The target was glutathione transferase from Gossypium.

Target sequence: MDGSGVSPIQSSNQALIRQMIVNPIYGIAPDEKIIEIELQDLDKLLDVYEERLSEYKYLGGDFYSMADLHHIPYLVYFMRSSKSSIVISRPCVNAWWNDISSRPASVKVVELMKLKILFSFDEI

Starting minibinder: MNIEDVIDLLIFLAAAENPQLSKEKRERGISFMKSILEKNKDDDDEEYKELYDYYKEKLDKLQ

Predicted complex (target, then binder):
Amino acid sequence: MDGSGVSPIQSSNQALIRQMIVNPIYGIAPDEKIIEIELQDLDKLLDVYEERLSEYKYLGGDFYSMADLHHIPYLVYFMRSSKSSIVISRPCVNAWWNDISSRPASVKVVELMKLKILFSFDEI
Amino acid sequence: MNIEDVIDLLIFLAAAENPQLSKEKRERGISFMKSILEKNKDDDDEEYKELYDYYKEKLDKLQ
Repeated sequence: MDGSGVSPIQSSNQALIRQMIVNPIYGIAPDEKIIEIELQDLDKLLDVYEERLSEYKYLGGDFYSMADLHHIPYLVYFMRSSKSSIVISRPCVNAWWNDISSRPASVKVVELMKLKILFSFDEI
Repeated sequence: MNIEDVIDLLIFLAAAENPQLSKEKRERGISFMKSILEKNKDDDDEEYKELYDYYKEKLDKLQ
């Protein structure tokens, strides 16, 4: 990623987070039309990621970095969904995801997110 | 700024921008974003600079 001010996946994935995480917390059914639109954008981004990761092991180059870690909050819930096949079908992206998501720092991120979700329920 | 702050900003921005939530819940999301960004306004950490700017821009547009 060229560092042009924001990761492309952050912009595309925010609407998915609204539909898949926030809305269910408040008893609102996900809107499948919004999800479909955002998946089209994510699908295009994953082609760019596949090409990058076919050339470098990690998003920042040959070494794991914060660029990789910052993807965990955006992708962890998506990868648990029925839509995860667009990642799994891309061998370099899939290998990259399995590598970064299994790291201790990533496990900690997931646990912190679970606590934040539980906190939000308490405030309803 | 740390990864816990990023997680908070991610969740609260998603709530703050969500027209399907009540005004009270959207404003609560905005309030939490303000608190986190203010706490980190003088942070020199280059690894989080881009993320700080992203969420700051989003917050400014919500106000």

All structures and binding effects described here were computed rather than measured, so however plausible, they remain predictions.

## Round 1: L51F/Y55H

The starting design served as the first reference. L51F/Y55H changed two residues of binder helix 3: Leu51, which rested on target His70, and Tyr55, which hydrogen-bonded to target Tyr74. The pair was predicted to weaken binding and was dropped. The variant could not be placed reliably, and the two effects could not be separated.

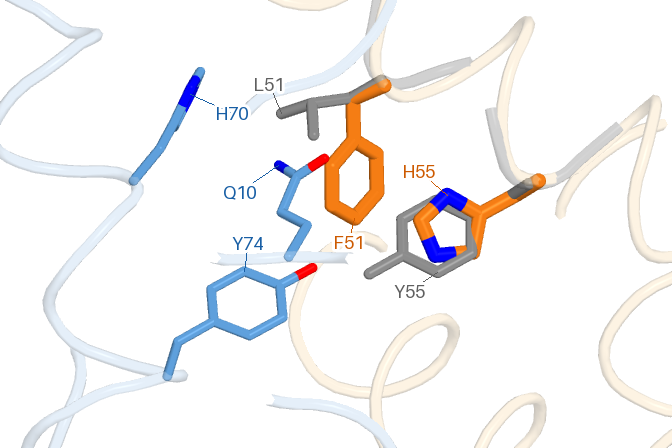
L51F/Y55H overlaid on the reference pose near target Gln10, His70 and Tyr74, with old side chains gray, new ones orange and target residues blue. Dashes in these pictures mark polar contacts in a single prediction; some don't hold up in repeat predictions, and the text doesn't count them.

## Round 2: R28D/Y48H

R28D/Y48H replaced binder Arg28 in helix 2, which grazed target Glu123, and loop residue Tyr48, which lay against target Met66 and His70. Predicted binding was weaker. The pose was uncertain, but an acid near Glu123 or a smaller ring against Met66 may have contributed.

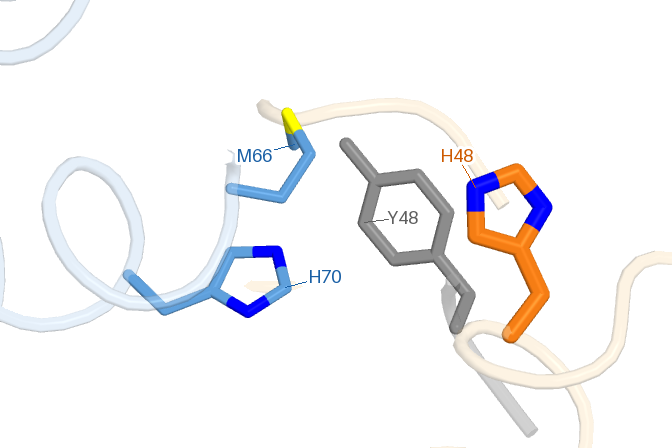
Y48H overlaid on the reference pose, with target Met66 and His70.

## Round 3: E4A/L13V

E4A/L13V shortened two side chains on binder helix 1. Glu4 had touched target Leu112 and formed a salt bridge with target Lys116, while Leu13 had met target Gln14. The combination was computed to be unfavorable. No dependable pose emerged; losing the charge pair, the leucine's reach or both could account for the result.

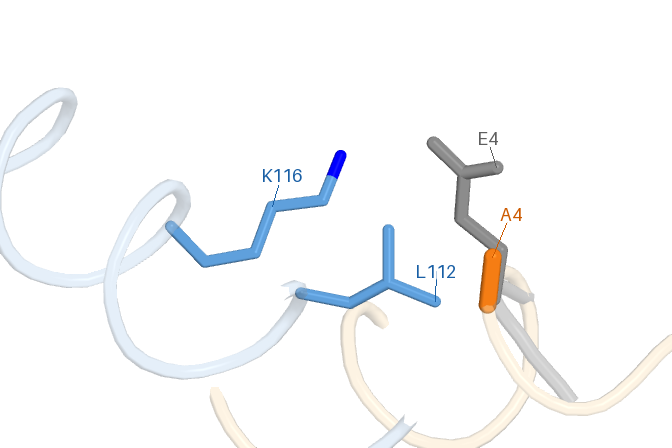
E4A superimposed on the reference pose beside target Leu112 and Lys116.

## Round 4: N18I/Y55W

Before N18I/Y55W, binder loop residue Asn18 contacted target Arg18 and hydrogen-bonded to target Asn23, and binder Tyr55 bonded to target Tyr74. The edits were predicted to destabilize the complex. Both removed groups that had made hydrogen bonds, a possible cause that the unresolved pose could not confirm.

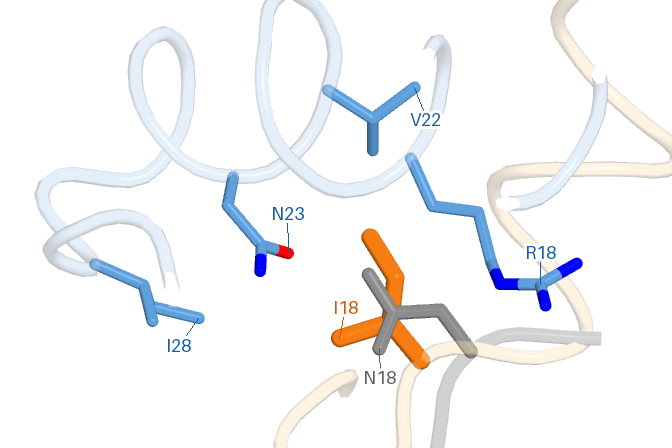
N18I overlaid on the reference pose among target Arg18, Val22, Asn23 and Ile28.

## Round 5: A15E

A15E put an acid on binder helix 1, where Ala15 had only brushed target Val22. It was predicted to be harmful. Its placement was doubtful, but a charged group probably suited this nonpolar neighbor poorly.

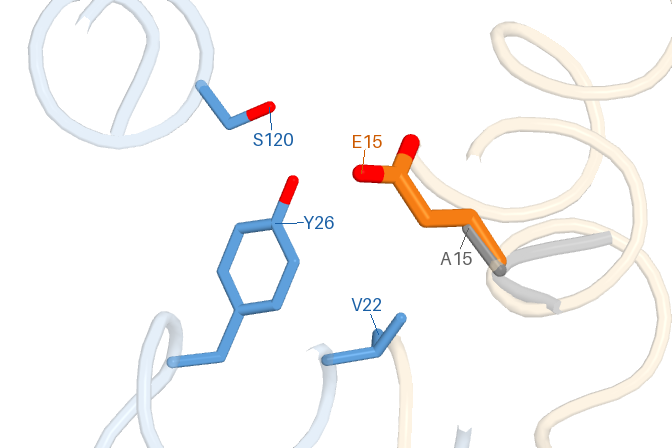
A15E laid over the reference pose, with target Val22, Tyr26 and Ser120.

## Round 6: A14D

A14D altered binder Ala14, which sat against target Arg18. Predicted binding was weaker, despite the chance of pairing opposite charges. There was no trustworthy pose, though the spot may have been too tight for aspartate, which is also a poorer helix former than alanine.

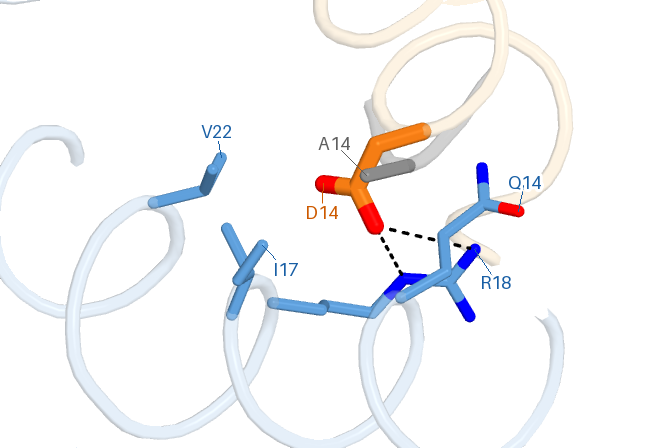
A14D with target Gln14, Ile17, Arg18 and Val22.

## Round 7: E17R/E47D

E17R/E47D reversed the charge of binder Glu17, a salt-bridge partner of target Arg18, and shortened binder Glu47, which touched target Met66 from a loop. The pair was computed to be unfavorable. With the geometry unsettled, repulsion between the arginines and reduced contact with Met66 both remained possible explanations.

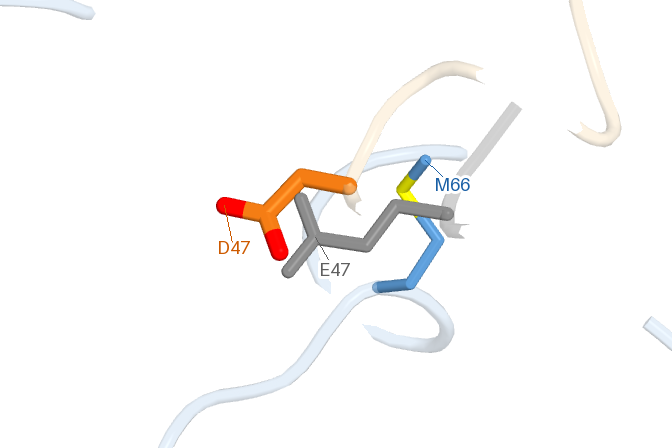
E47D beside target Met66.

## Round 8: I3S/L10K

I3S/L10K made two positions on binder helix 1 polar. Ile3 had leaned on target Val109, and Leu10 had nestled against target Ile17, Pro73 and Tyr74, with a backbone hydrogen bond to target Gln14. The edits were predicted to destabilize the complex, so the starting design remained the reference. No clear pose resulted, but serine and lysine were likely poor matches for these hydrophobic surfaces.

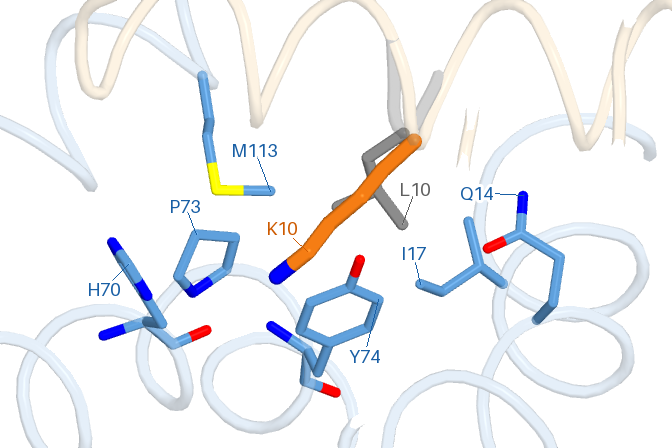
L10K overlaid on the reference pose near target Gln14, Ile17, Pro73 and Tyr74.

## Round 9: A15V/F32K

A15V/F32K changed two binder residues with only marginal contacts, Ala15 near target Val22 and Phe32, in helix 2, near target Glu123. Predicted binding was stronger, and the variant became the reference. Lys32 formed a salt bridge with Glu123, Val15 still only skimmed Val22, and binder Tyr55 lost its hydrogen bond to target Tyr74. The new charge pair may have helped, although neither edit was tried alone.

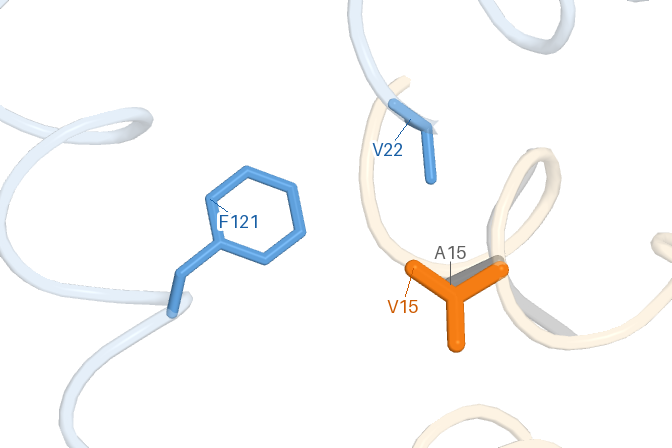
A15V with target Val22 and Phe121.

## Round 10: I3Q/Y55N

I3Q/Y55N put amides in place of binder Ile3, which contacted target Val109, and binder Tyr55, by then only loosely touching target Gln10, Gln14 and Tyr74. The pair was predicted to be very harmful. The binder had no reliable placement, perhaps because it had given up nonpolar surface on two helices at once.

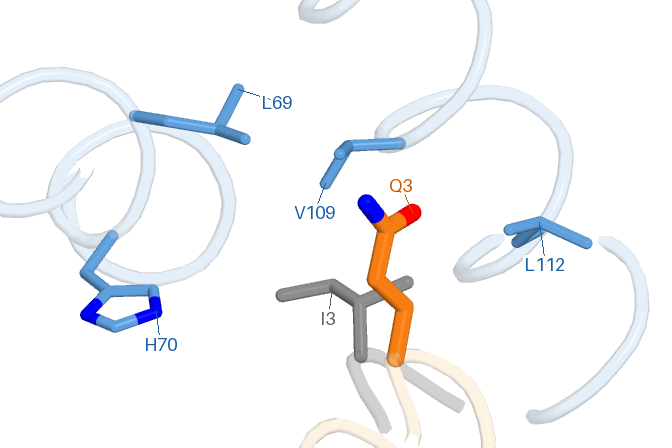
I3Q superimposed on the reference pose, with target Leu69, His70, Val109 and Leu112.

## Round 11: D8W/F12Y

D8W/F12Y replaced binder Asp8, salt-bridged to target Lys116, and binder Phe12, which lay on target Ile124. This was predicted to weaken binding. The new contacts were uncertain; tryptophan could not keep the salt bridge, but the added tyrosine hydroxyl might also have carried a cost.

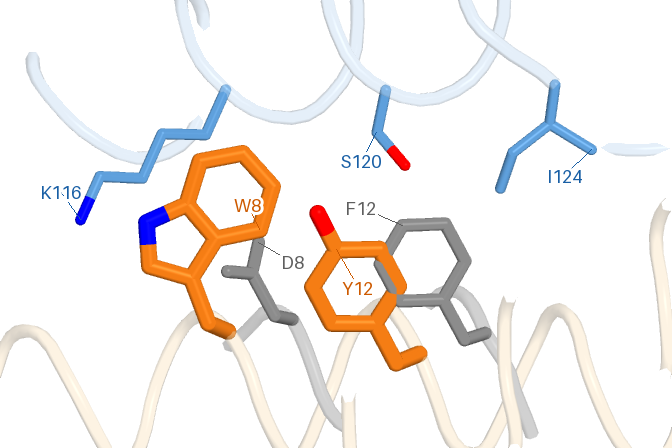
D8W/F12Y with target Lys116, Ser120 and Ile124.

## Round 12: L10M/D45N

L10M/D45N changed binder Leu10, on the patch formed by target Ile17, Pro73 and Tyr74, and binder Asp45, a loop residue without lasting target contact. The pair was predicted to stabilize the complex greatly and was carried forward as the reference.

Met10 held the same patch without the backbone bond to target Gln14, and Asn45 still had no steady partner. Elsewhere, binder Ile11 met target Phe121, binder Arg28 hydrogen-bonded to the backbone of target Ile124, and binder Tyr55 regained its bond to Tyr74. Flexible methionine may have let the helix settle better, though removing the loop's charge could also have mattered.

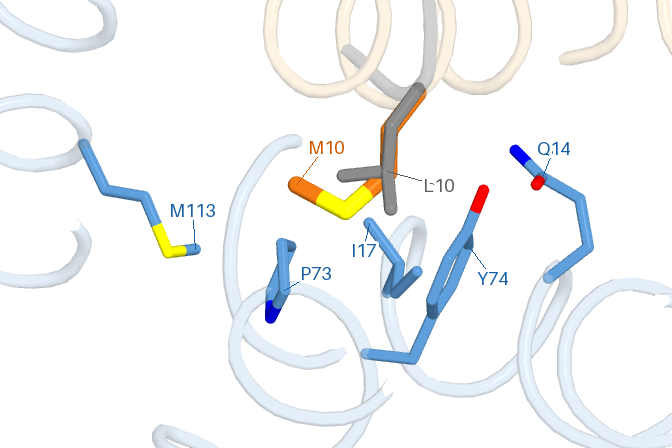
L10M among target Gln14, Ile17, Pro73, Tyr74 and Met113.

## Round 13: Q20L

Q20L replaced binder loop residue Gln20, which hydrogen-bonded to target Asn23 and touched target Ile28. The edit was computed to be favorable and joined the reference. Leu20 gave up the bond but stayed on Ile28, while target His70 gained a contact with binder Ile3 and a hydrogen bond with binder Tyr48. A nonpolar partner for Ile28, along with these distant adjustments, apparently outweighed the loss.

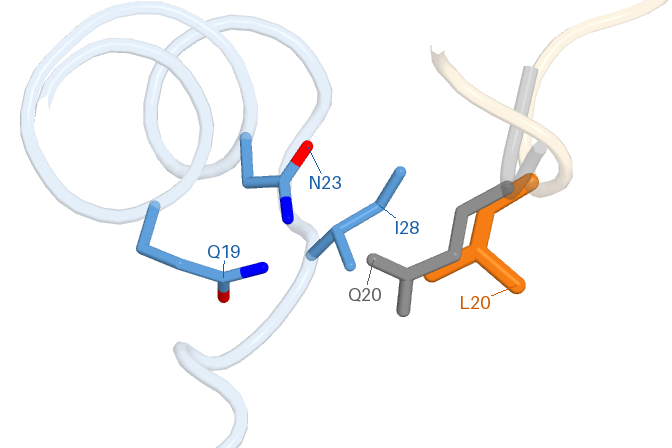
Q20L with target Gln19, Asn23 and Ile28.

## Round 14: I7K/F12L

I7K/F12L altered binder Ile7, surrounded by target Pro73, Leu112, Met113 and Lys116, and binder Phe12, against target Ile124. Predicted binding was far weaker. No convincing pose was found. Burying a positive charge beside Lys116 was plausibly costly, and losing the aromatic ring may have added to the penalty.

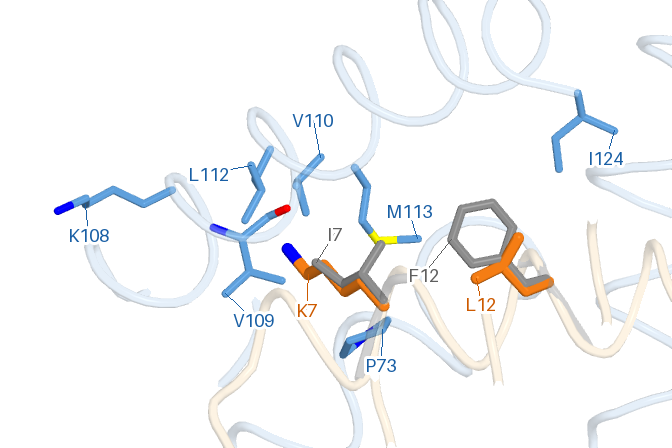
I7K/F12L overlaid on the reference pose near target Pro73, Leu112, Met113 and Ile124.

## Round 15: L51R

L51R introduced a charge at binder Leu51, which now contacted target Gln10, His70 and Tyr74. It was computed to be highly unfavorable. Arg51 kept the first two contacts and hydrogen-bonded to His70, but left Tyr74, and binder Tyr54 came away from target Ser11. The added bond seemingly could not replace hydrophobic contact with the tyrosine ring.

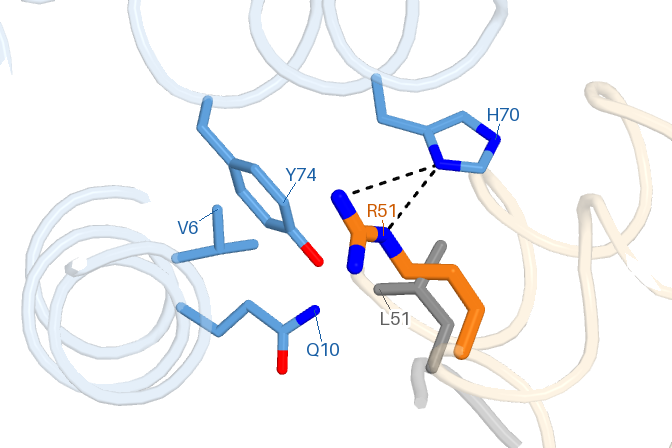
L51R with target Val6, Gln10, His70 and Tyr74.

## Round 16: L13K

L13K exchanged binder Leu13, which rested on target Gln14, for lysine. The edit was predicted to destabilize the complex severely. Lys13 scarcely reached Gln14 and the binder shifted, losing the Ile3 contact with target His70, the Glu4 salt bridge to target Lys116 and the Val6 contact with target Tyr74. Leucine therefore seemed to help seat helix 1, even though its partner was polar.

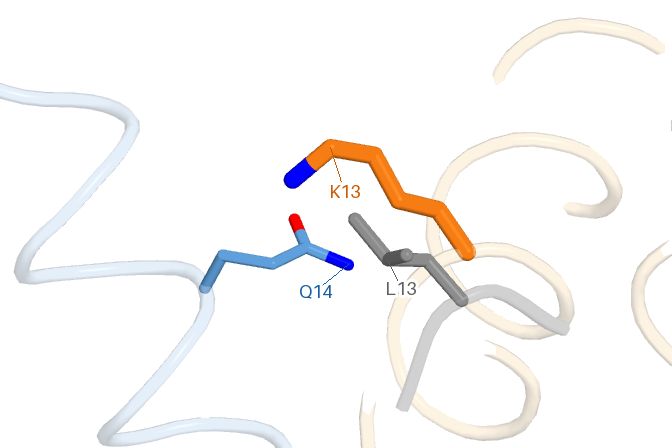
L13K beside target Gln14.

## Round 17: V6I/Y54L

V6I/Y54L enlarged binder Val6, against target Tyr74, and removed the ring of binder Tyr54, against target Gln10 and Ser11. Together the edits were predicted to weaken binding sharply. The pose was too uncertain to distinguish crowding at one site from lost contact at the other.

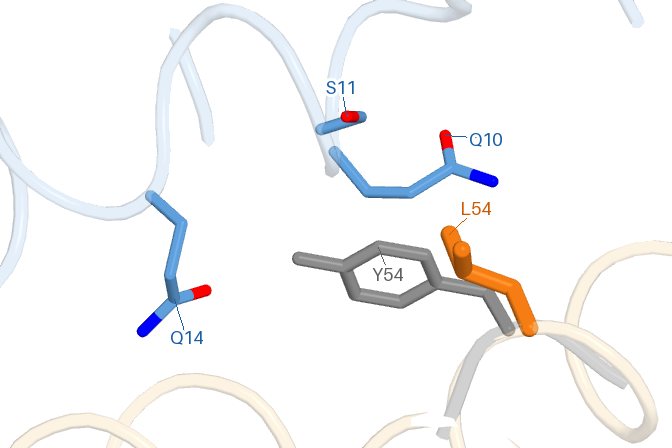
Y54L laid over the reference pose, with target Gln10, Ser11 and Gln14.

## Round 18: I11L

I11L swapped binder Ile11 for its isomer. In this reference, Ile11 made only glancing contact with target Val22, Lys116, Ile117 and Ser120. The edit was predicted to be helpful and was kept. Leu11 settled against target Phe121, probably because branching farther from the backbone brought its methyl groups closer to the ring.

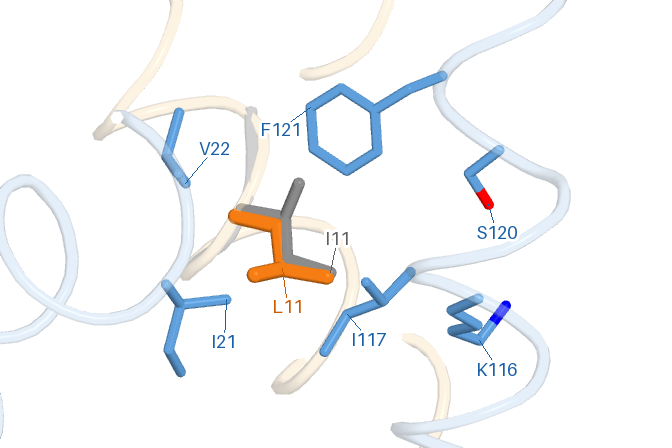
I11L among target Val22, Lys116, Ile117, Ser120 and Phe121.

## Round 19: L51F

L51F, this time alone, replaced the binder leucine lying against target Gln10, His70 and Tyr74. Predicted binding was essentially unchanged, and the reference kept leucine. Phe51 had the same partners. Binder Ile3 reached target Leu69, and binder Glu17 and Glu50 gained backbone hydrogen bonds with target Arg18 and Gln10, respectively, while binder Tyr48 left target Met66. The site appeared to accept either hydrophobic residue, which cast suspicion on Y55H in round 1, although the surrounding sequence differed.

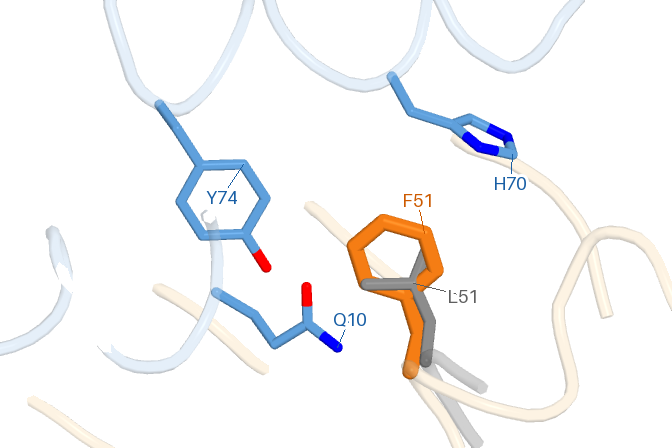
L51F with target Gln10, His70 and Tyr74.

## Best design and lessons

The best design came from round 18 and carried L10M/I11L/A15V/Q20L/F32K/D45N. Its predicted binding was far stronger than the starting design's, with a confidently modelled interface.

Final sequence: MNIEDVIDLMLFLAVAENPLLSKEKRERGISKMKSILEKNKDDDNEEYKELYDYYKEKLDKLQ

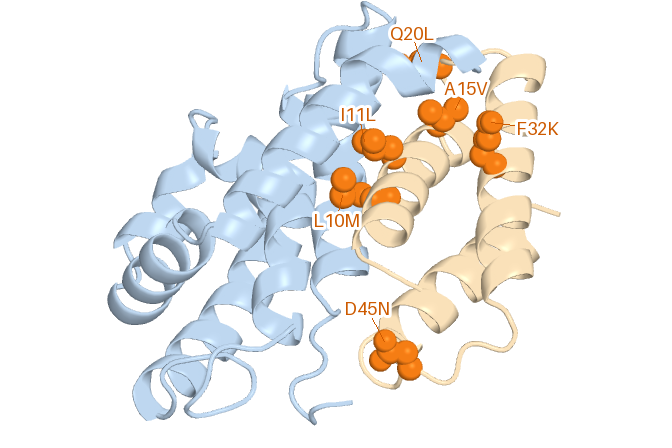
The final complex, with the target pale blue, the binder pale orange and side chains that differ from the start as orange spheres.

The predictions favored a hydrophobic face on binder helix 1: Ile3, Val6, Ile7 and Met10 over the target surface around Pro73, Tyr74, Val109 and Met113, with Leu11 and Val15 on target Phe121, Leu13 on target Gln14 and a small Ala14 beside target Arg18. They also favored binder Leu20 against target Ile28, and leucine or phenylalanine at binder position 51.

Around that core, the best model paired binder Glu4 and Asp8 with target Lys116 and binder Lys32 with target Glu123, and drew hydrogen bonds from binder Asn18, Arg28, Tyr48, Tyr54 and Tyr55, though these positions were edited only in pairs. The predictions disfavored adding charge at binder positions 13, 14, 15 and 51, and, on the evidence of paired edits, making positions 3, 7 and 10 polar.